# Side-chain requirements of a minibinder against an actinomycete cupin

A binder to this site on a cupin domain-containing protein from Actinomycetes must reconcile different kinds of chemistry. The strands mix aliphatic and polar side chains, while the loops set prolines and glycines among charged residues. Covering nonpolar surface is generally favorable, but polar groups stripped of water need new partners.

Target sequence: MSNGYSIPVVRLHADDEGESHFDDERFSFAMAEFAPPAPAILVSPAAAATRSLFLALPDGWSGPAHPAPTRQLMVLMSGAIEVTASDGECRRFAAGDVLLVEDTTGKGHTTRSVAPDSVAVVVQA

Starting minibinder, 91 residues: GLREQIRVTFGQMDETYAKHMGAIDEAAVYRKAARETGSEELRAEYLARAEELKAERDAYARLYSAQWDRLMYLNDQLFAEDGTLMVPNHI

Backbone model:
Amino acid sequence: MSNGYSIPVVRLHADDEGESHFDDERFSFAMAEFAPPAPAILVSPAAAATRSLFLALPDGWSGPAHPAPTRQLMVLMSGAIEVTASDGECRRFAAGDVLLVEDTTGKGHTTRSVAPDSVAVVVQA
Amino acid sequence: GLREQIRVTFGQMDETYAKHMGAIDEAAVYRKAARETGSEELRAEYLARAEELKAERDAYARLYSAQWDRLMYLNDQLFAEDGTLMVPNHI
């Protein structure tokens, strides 16, 4: 845990030509005195945020492709979704999976709910 | 009313997306021309134009984000009024 603790994050981003792609990244943690005098804990890099919300996507829900309207962090709480980048790659996300949506320009992506009770928290920049 | 303002915002977002895609398409034309020319001067000019179009693309993306913020503001009011939402089904 102390050295190299991190969690997997799938990043969705647009290249200079407007095509979206997935990258496999990690959030690395560092020890911090987050709440003195409590002992230090491991903390990820902080990010600014403006809005958070929960999404409940009915089984079979899907939407058309568009870029993300803002950078957003999505964490699946239950169910499962499939996200398809404009390059054609499709990834599945289930409970505990983290998607960083950064394709704020370009051709965008599509999302489909592939299970009942698909719920995610979204934190928007 | 609120529903009409929301519909207008949808139309503005569609228009912004079309301009955004137009900038992407035009930049692709210049990047192709840059790859095909044997002239160093023309290549530099074409790549510079593609970079300007990428900046235009990014400006439209920022406008789209602002239109999204307005849409969310209007939907907060609609929800408070009658418990309904009118959001795009593409997000």

All structures and outcomes here come from computational prediction, and none reflects a measured affinity. Each trial mutates the template, meaning the best design so far, and is judged against it. Residues belong to the binder unless assigned to the target.

## 1. Position 65

Mutating S to I at position 65 is predicted to be harmful. In helix 2, S65 hydrogen-bonds to the backbone of target P69. Isoleucine is bulkier and cannot make that bond, which may be why the variant has no reliably modelled binding mode.

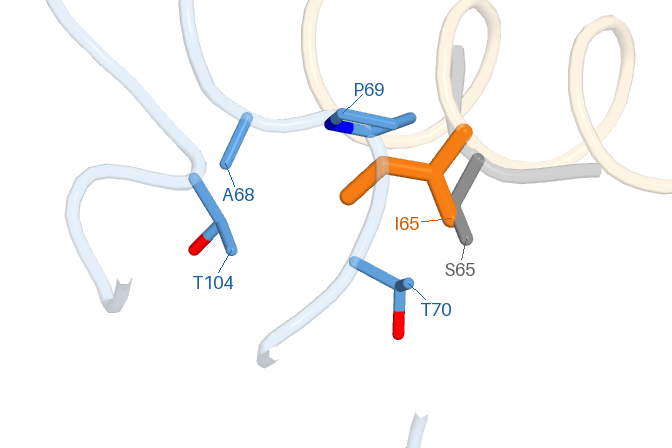
S to I at position 65 near target P69 and T104, with the old side chain gray, the new one orange and target residues blue. The close-ups each come from a single predicted structure, whose polar contacts are dashed; some don't hold up in repeat predictions, and the text doesn't count them.

## 2. Position 69

D to M at position 69 is predicted to be harmless. D69, in helix 2, only grazes target R51, and methionine finds no lasting partner, so little appears to be lost or gained. The template keeps aspartate.

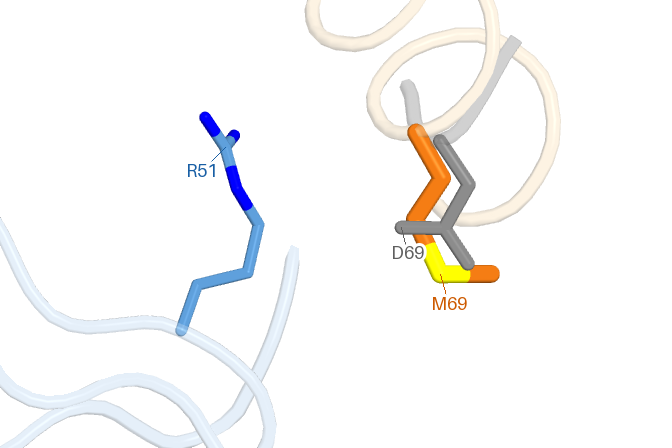
D to M at position 69, beside target R51.

## 3. Positions 72 and 91

Combining M to Q at position 72 with I to M at position 91 is expected to give a weaker binder. In the template, M72 of helix 2 rests against target R51, while I91 in the C-terminal loop brushes target W61. The variant cannot be placed with confidence, and neither mutation can be blamed alone.

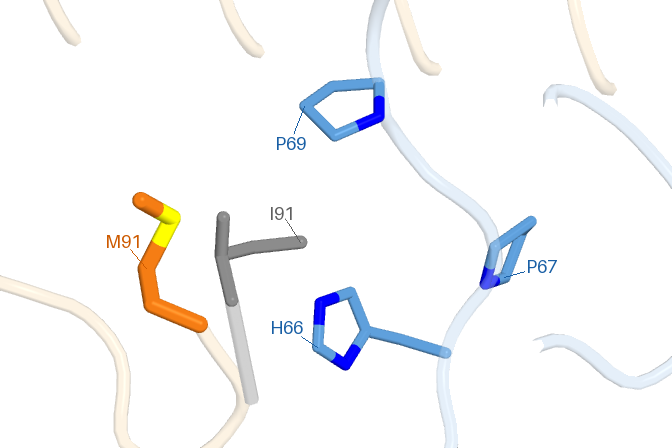
I to M at position 91, with target H66, P67 and P69.

## 4. Position 24

I to R at position 24 is predicted to be harmful. I24, in helix 1, lies against target G106, where the absence of a side chain exposes the backbone. A long, charged arginine may fit poorly there, although the variant's placement is too uncertain to tell.

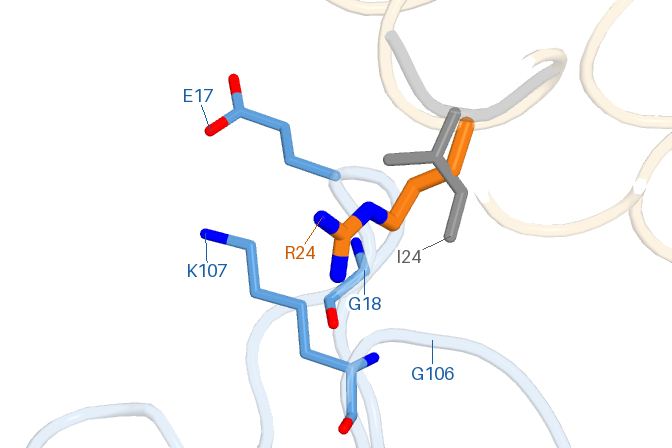
I to R at position 24, overlaid on the template's pose near target G106 and K107.

## 5. Positions 69 and 90

With D to E at position 69 and H to M at position 90, the design is expected to be a stronger binder. E69, like aspartate, only skims target R51. In the terminal loop, H90 lay against target H66, whereas M90 reaches target strand residues L53, L55, V122 and Q124, and its backbone hydrogen-bonds to target Q72. N89 also gains a hydrogen bond to target H66, and I91 meets target M74.

Flexible, nonpolar methionine plausibly seats the loop against these largely aliphatic residues, but the trial does not isolate its effect. Both mutations enter the template.

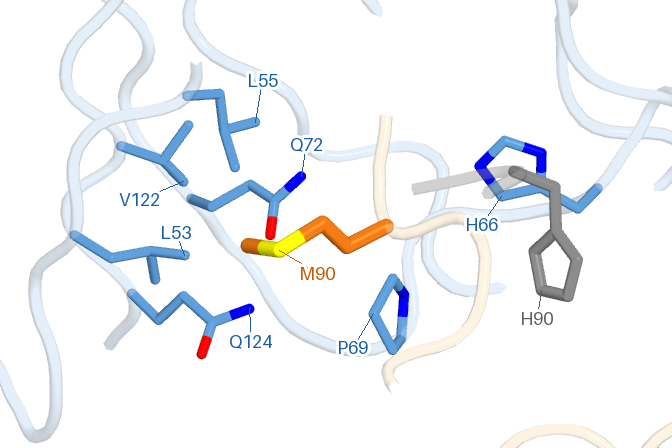
H to M at position 90, with the old binder overlaid on the new pose, among target L53, L55, Q72, V122 and Q124.

## 6. Position 91

Changing I to H at position 91 is predicted to be harmful. I91 nestles among target L55, L57, W61, M74 and T111, with backbone hydrogen bonds to target H109 and T111. Histidine merely brushes target P64. K54 gains a salt bridge to target D16, but N89 and M90 lose their hydrogen bonds and M90 leaves target L53. A polar ring seems to unseat the loop from this hydrophobic pocket.

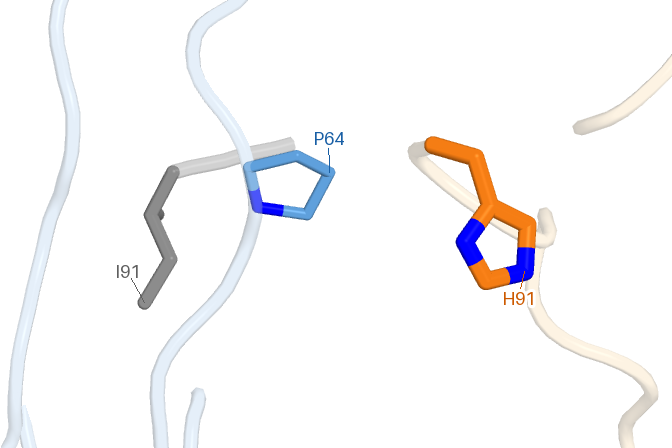
I to H at position 91 near target P64, with the old binder overlaid on the new pose.

## 7. Position 31

R to Y at position 31 yields what is expected to be a weaker binder. Both side chains lie against target E17 from helix 1. Removing a positive charge beside an acid could be costly, yet R35 and K54 gain salt bridges to target E17 and D16 respectively, so the contacts do not readily explain the result.

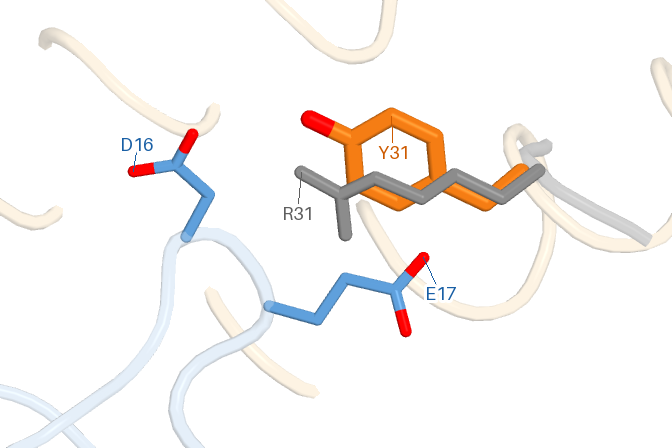
R to Y at position 31, beside target D16 and E17.

## 8. Position 24

The mutation of I to S at position 24 is predicted to be very harmful. No dependable arrangement of the complex emerges. Serine may be too small to replace the surface that isoleucine presents to target G106.

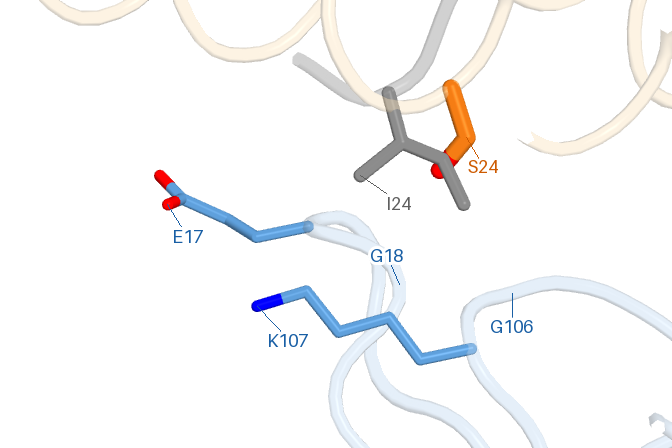
I to S at position 24, near target G106 and K107.

## 9. Position 17

Y to Q at position 17 is predicted to be harmful. Y17, in helix 1, covers target H66 and P67, and glutamine retains only the proline contact. R57 loses its hydrogen bond to target T105, though K54 pairs with target D16. A polar amide is probably a poorer match for proline's hydrocarbon ring.

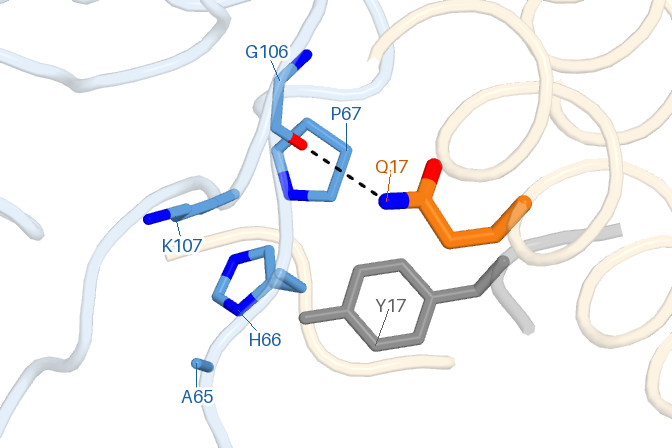
Y to Q at position 17, near target H66 and P67.

## 10. Position 72

The variant with M to E at position 72 is expected to be a weaker binder. M72 leans on target R51, and although glutamate could in principle pair with arginine, no convincing complex is modelled. The useful interaction may be nonpolar contact along the arginine side chain.

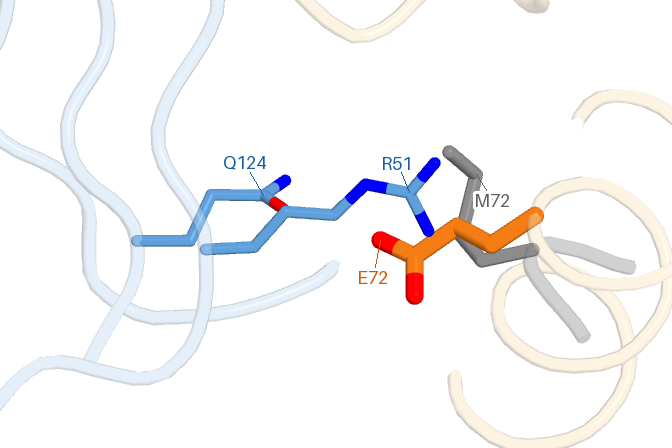
M to E at position 72, with target R51 and Q124.

## 11. Position 24

I to N at position 24 is predicted to be harmless. Asparagine trades packing against target G106 for glancing contact with target E17 and G18. R57 and A61 lose interactions with target T105, while K54 gains a salt bridge to target D16. These shifts may offset one another, and the template retains isoleucine.

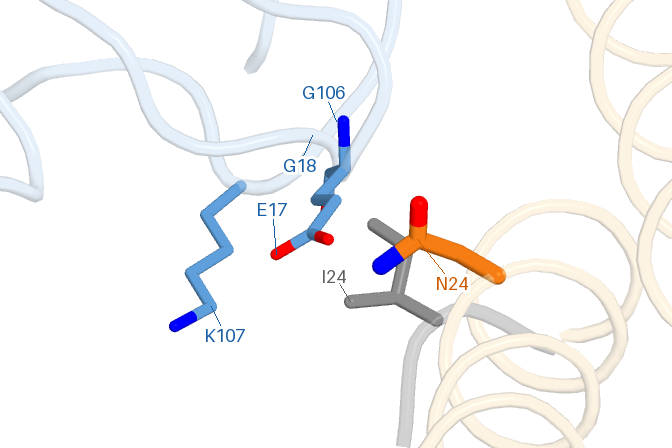
I to N at position 24, with target E17, G18 and G106.

## 12. Position 17

Mutating Y to L at position 17 is predicted to be helpful. Leucine gives up target H66 but stays against target P67, and M90 gains contact with target P69. Since glutamine also keeps the proline contact yet fares worse, a compact, nonpolar side chain appears to be what suits it. L17 is carried forward.

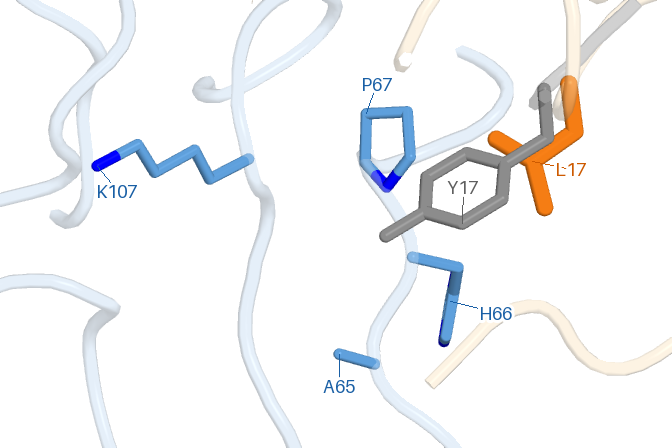
Y to L at position 17, near target H66 and P67.

## 13. Position 24

I to D at position 24 is expected to produce a weaker binder. Packing against target G106 and K107 gives way to a salt bridge with that lysine, while K54 loses contact with target D16, and M90 with target P69. Because similarly sized asparagine was tolerated in the previous template, the cost of desolvating a charge may outweigh the new ion pair.

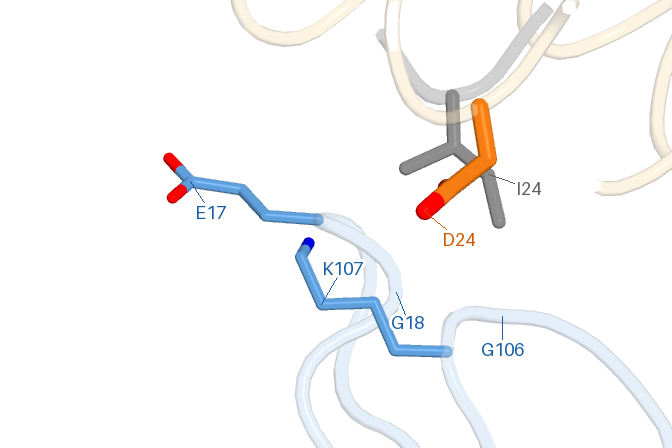
I to D at position 24, beside target G106 and K107.

## 14. Position 68

With W to F at position 68, the design is expected to be a much stronger binder. Both rings reach from helix 2 to target P69 and Q124. K54 gains a salt bridge to target D16, and H20 loses a hydrogen bond to target T105. The smaller ring may fit more comfortably, although these modest changes do not explain so large an effect. F68 joins the template.

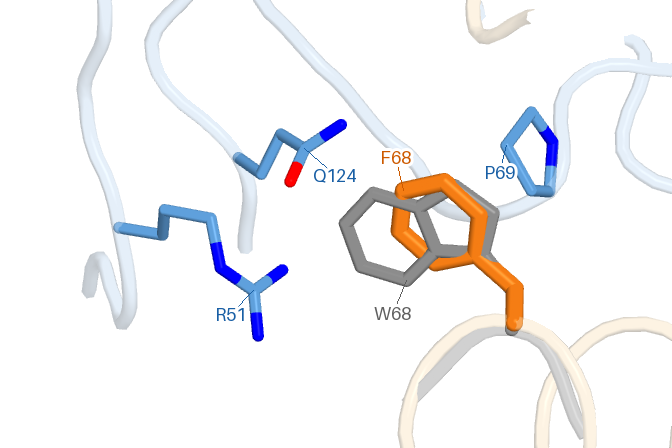
W to F at position 68, with target R51, P69 and Q124.

## 15. Position 68

F to L at position 68 is predicted to be very harmful. Leucine still meets target P69 but no longer reaches target Q124, and N89 loses its hydrogen bond to target H66. Taken with tryptophan, this suggests that a single flat ring best spans the site.

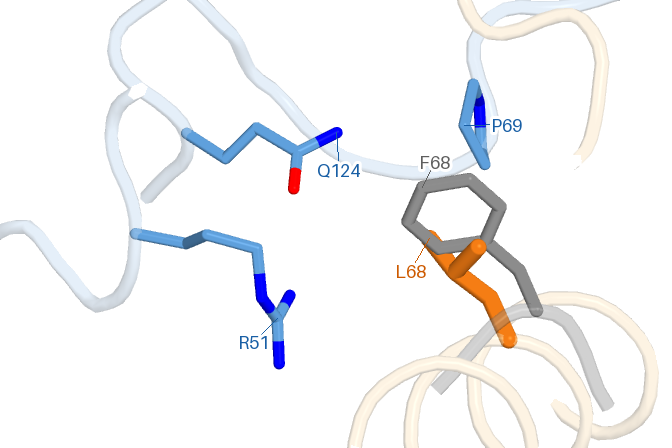
F to L at position 68, near target P69 and Q124.

## 16. Position 20

Changing H to Y at position 20 is expected to give a much weaker binder. Both residues hydrogen-bond from helix 1 to the backbone of target G106, but packing moves from target T105 to target P67 and G106. Along the helix, M21 exchanges target K107 for target A65, I24 leaves target G106, and R31 leaves target E17. The larger ring may displace helix 1, at a cost that a new hydrogen bond from K54 to the backbone of target D16 does not repay.

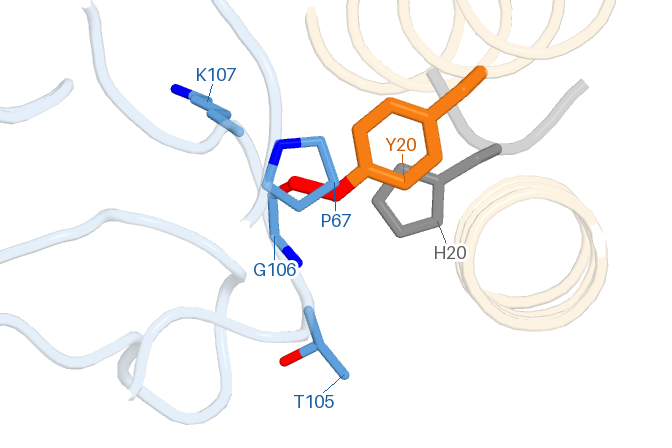
H to Y at position 20, with target P67, T105 and G106.

## 17. Position 91

I to V at position 91 is predicted to be harmless. Valine remains among target L57, W61 and M74 and keeps the backbone hydrogen bond to target T111, though not that to target H109. M90 takes over contact with target L55. The pocket apparently accepts either branched aliphatic residue, and I91 stays in the template.

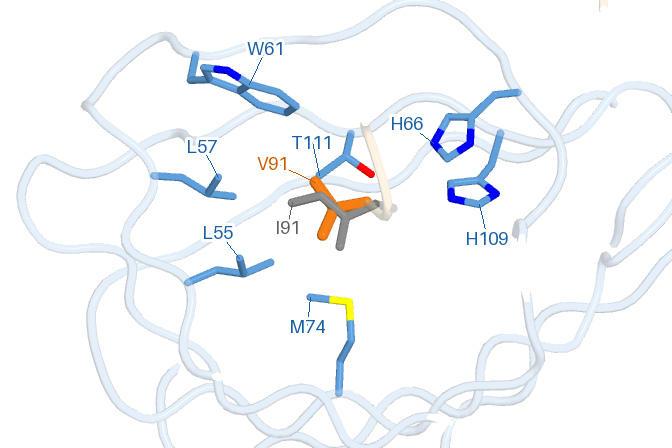
I to V at position 91, among target L55, L57, W61, M74 and T111.

## 18. Positions 58 and 90

Together, D to S at position 58 and M to Q at position 90 are predicted to be harmful. D58, in helix 2, hydrogen-bonds to target T105, whereas serine has no persistent partner. Q90 keeps the backbone bond to target Q72 and adds a hydrogen bond to target Q124, but leaves target L53. Elsewhere, R57 gains a bond to the backbone of target D15, and N89 loses packing against target H66. Either mutation could be responsible, and neither is kept.

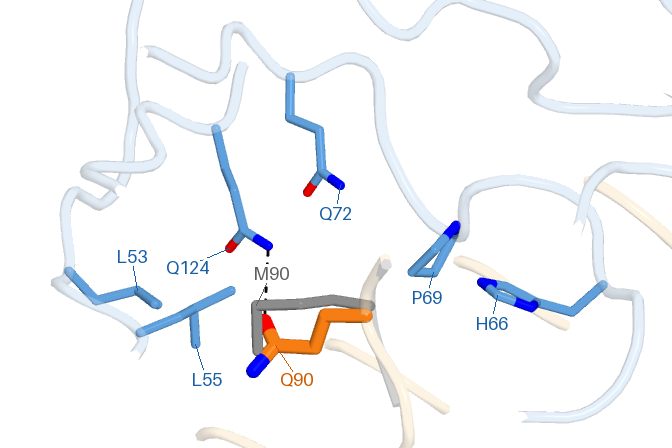
M to Q at position 90, near target L53, Q72 and Q124.

## The resulting design and the demands of the site

The best design, from trial 14, carries L17, F68, E69 and M90. Its interface is modelled with confidence, and it is expected to be a much stronger binder than the start.

Final sequence: GLREQIRVTFGQMDETLAKHMGAIDEAAVYRKAARETGSEELRAEYLARAEELKAERDAYARLYSAQFERLMYLNDQLFAEDGTLMVPNMI

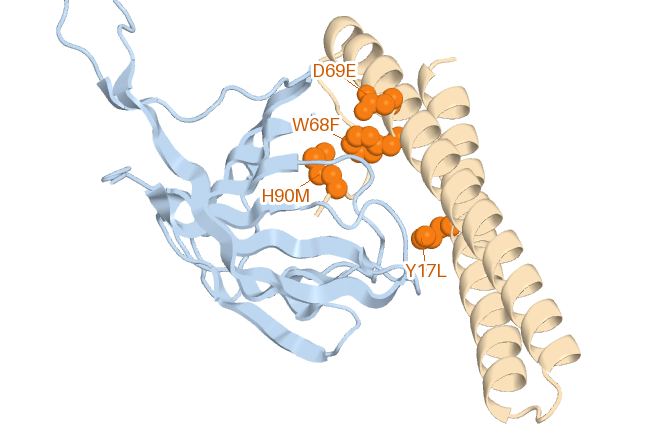
The final complex, with the target pale blue, the binder pale orange and side chains that differ from the start as orange spheres.

In the terminal loop, the predictions favor nonpolar side chains on a hydrogen-bonded backbone. Isoleucine or valine at position 91 suits the pocket around target L57, W61 and M74, whereas histidine does not. Methionine at position 90 appears suited to target L53, although this position is only ever varied alongside another.

On helix 2, they favor phenylalanine over tryptophan or leucine at position 68, serine over isoleucine at position 65, and methionine over glutamate at position 72, all facing target P69 or R51. K54, R57 and D58 add polar links to target D16 and T105, and E69 pairs with target R51.

On helix 1, they favor leucine at position 17 against target P67, histidine over tyrosine at position 20, and arginine over tyrosine at position 31. Position 24 accepts isoleucine or asparagine, while small serine and charged arginine or aspartate are disfavored. More broadly, the predictions caution against giving up an established packing contact simply because a charged or polar partner lies nearby.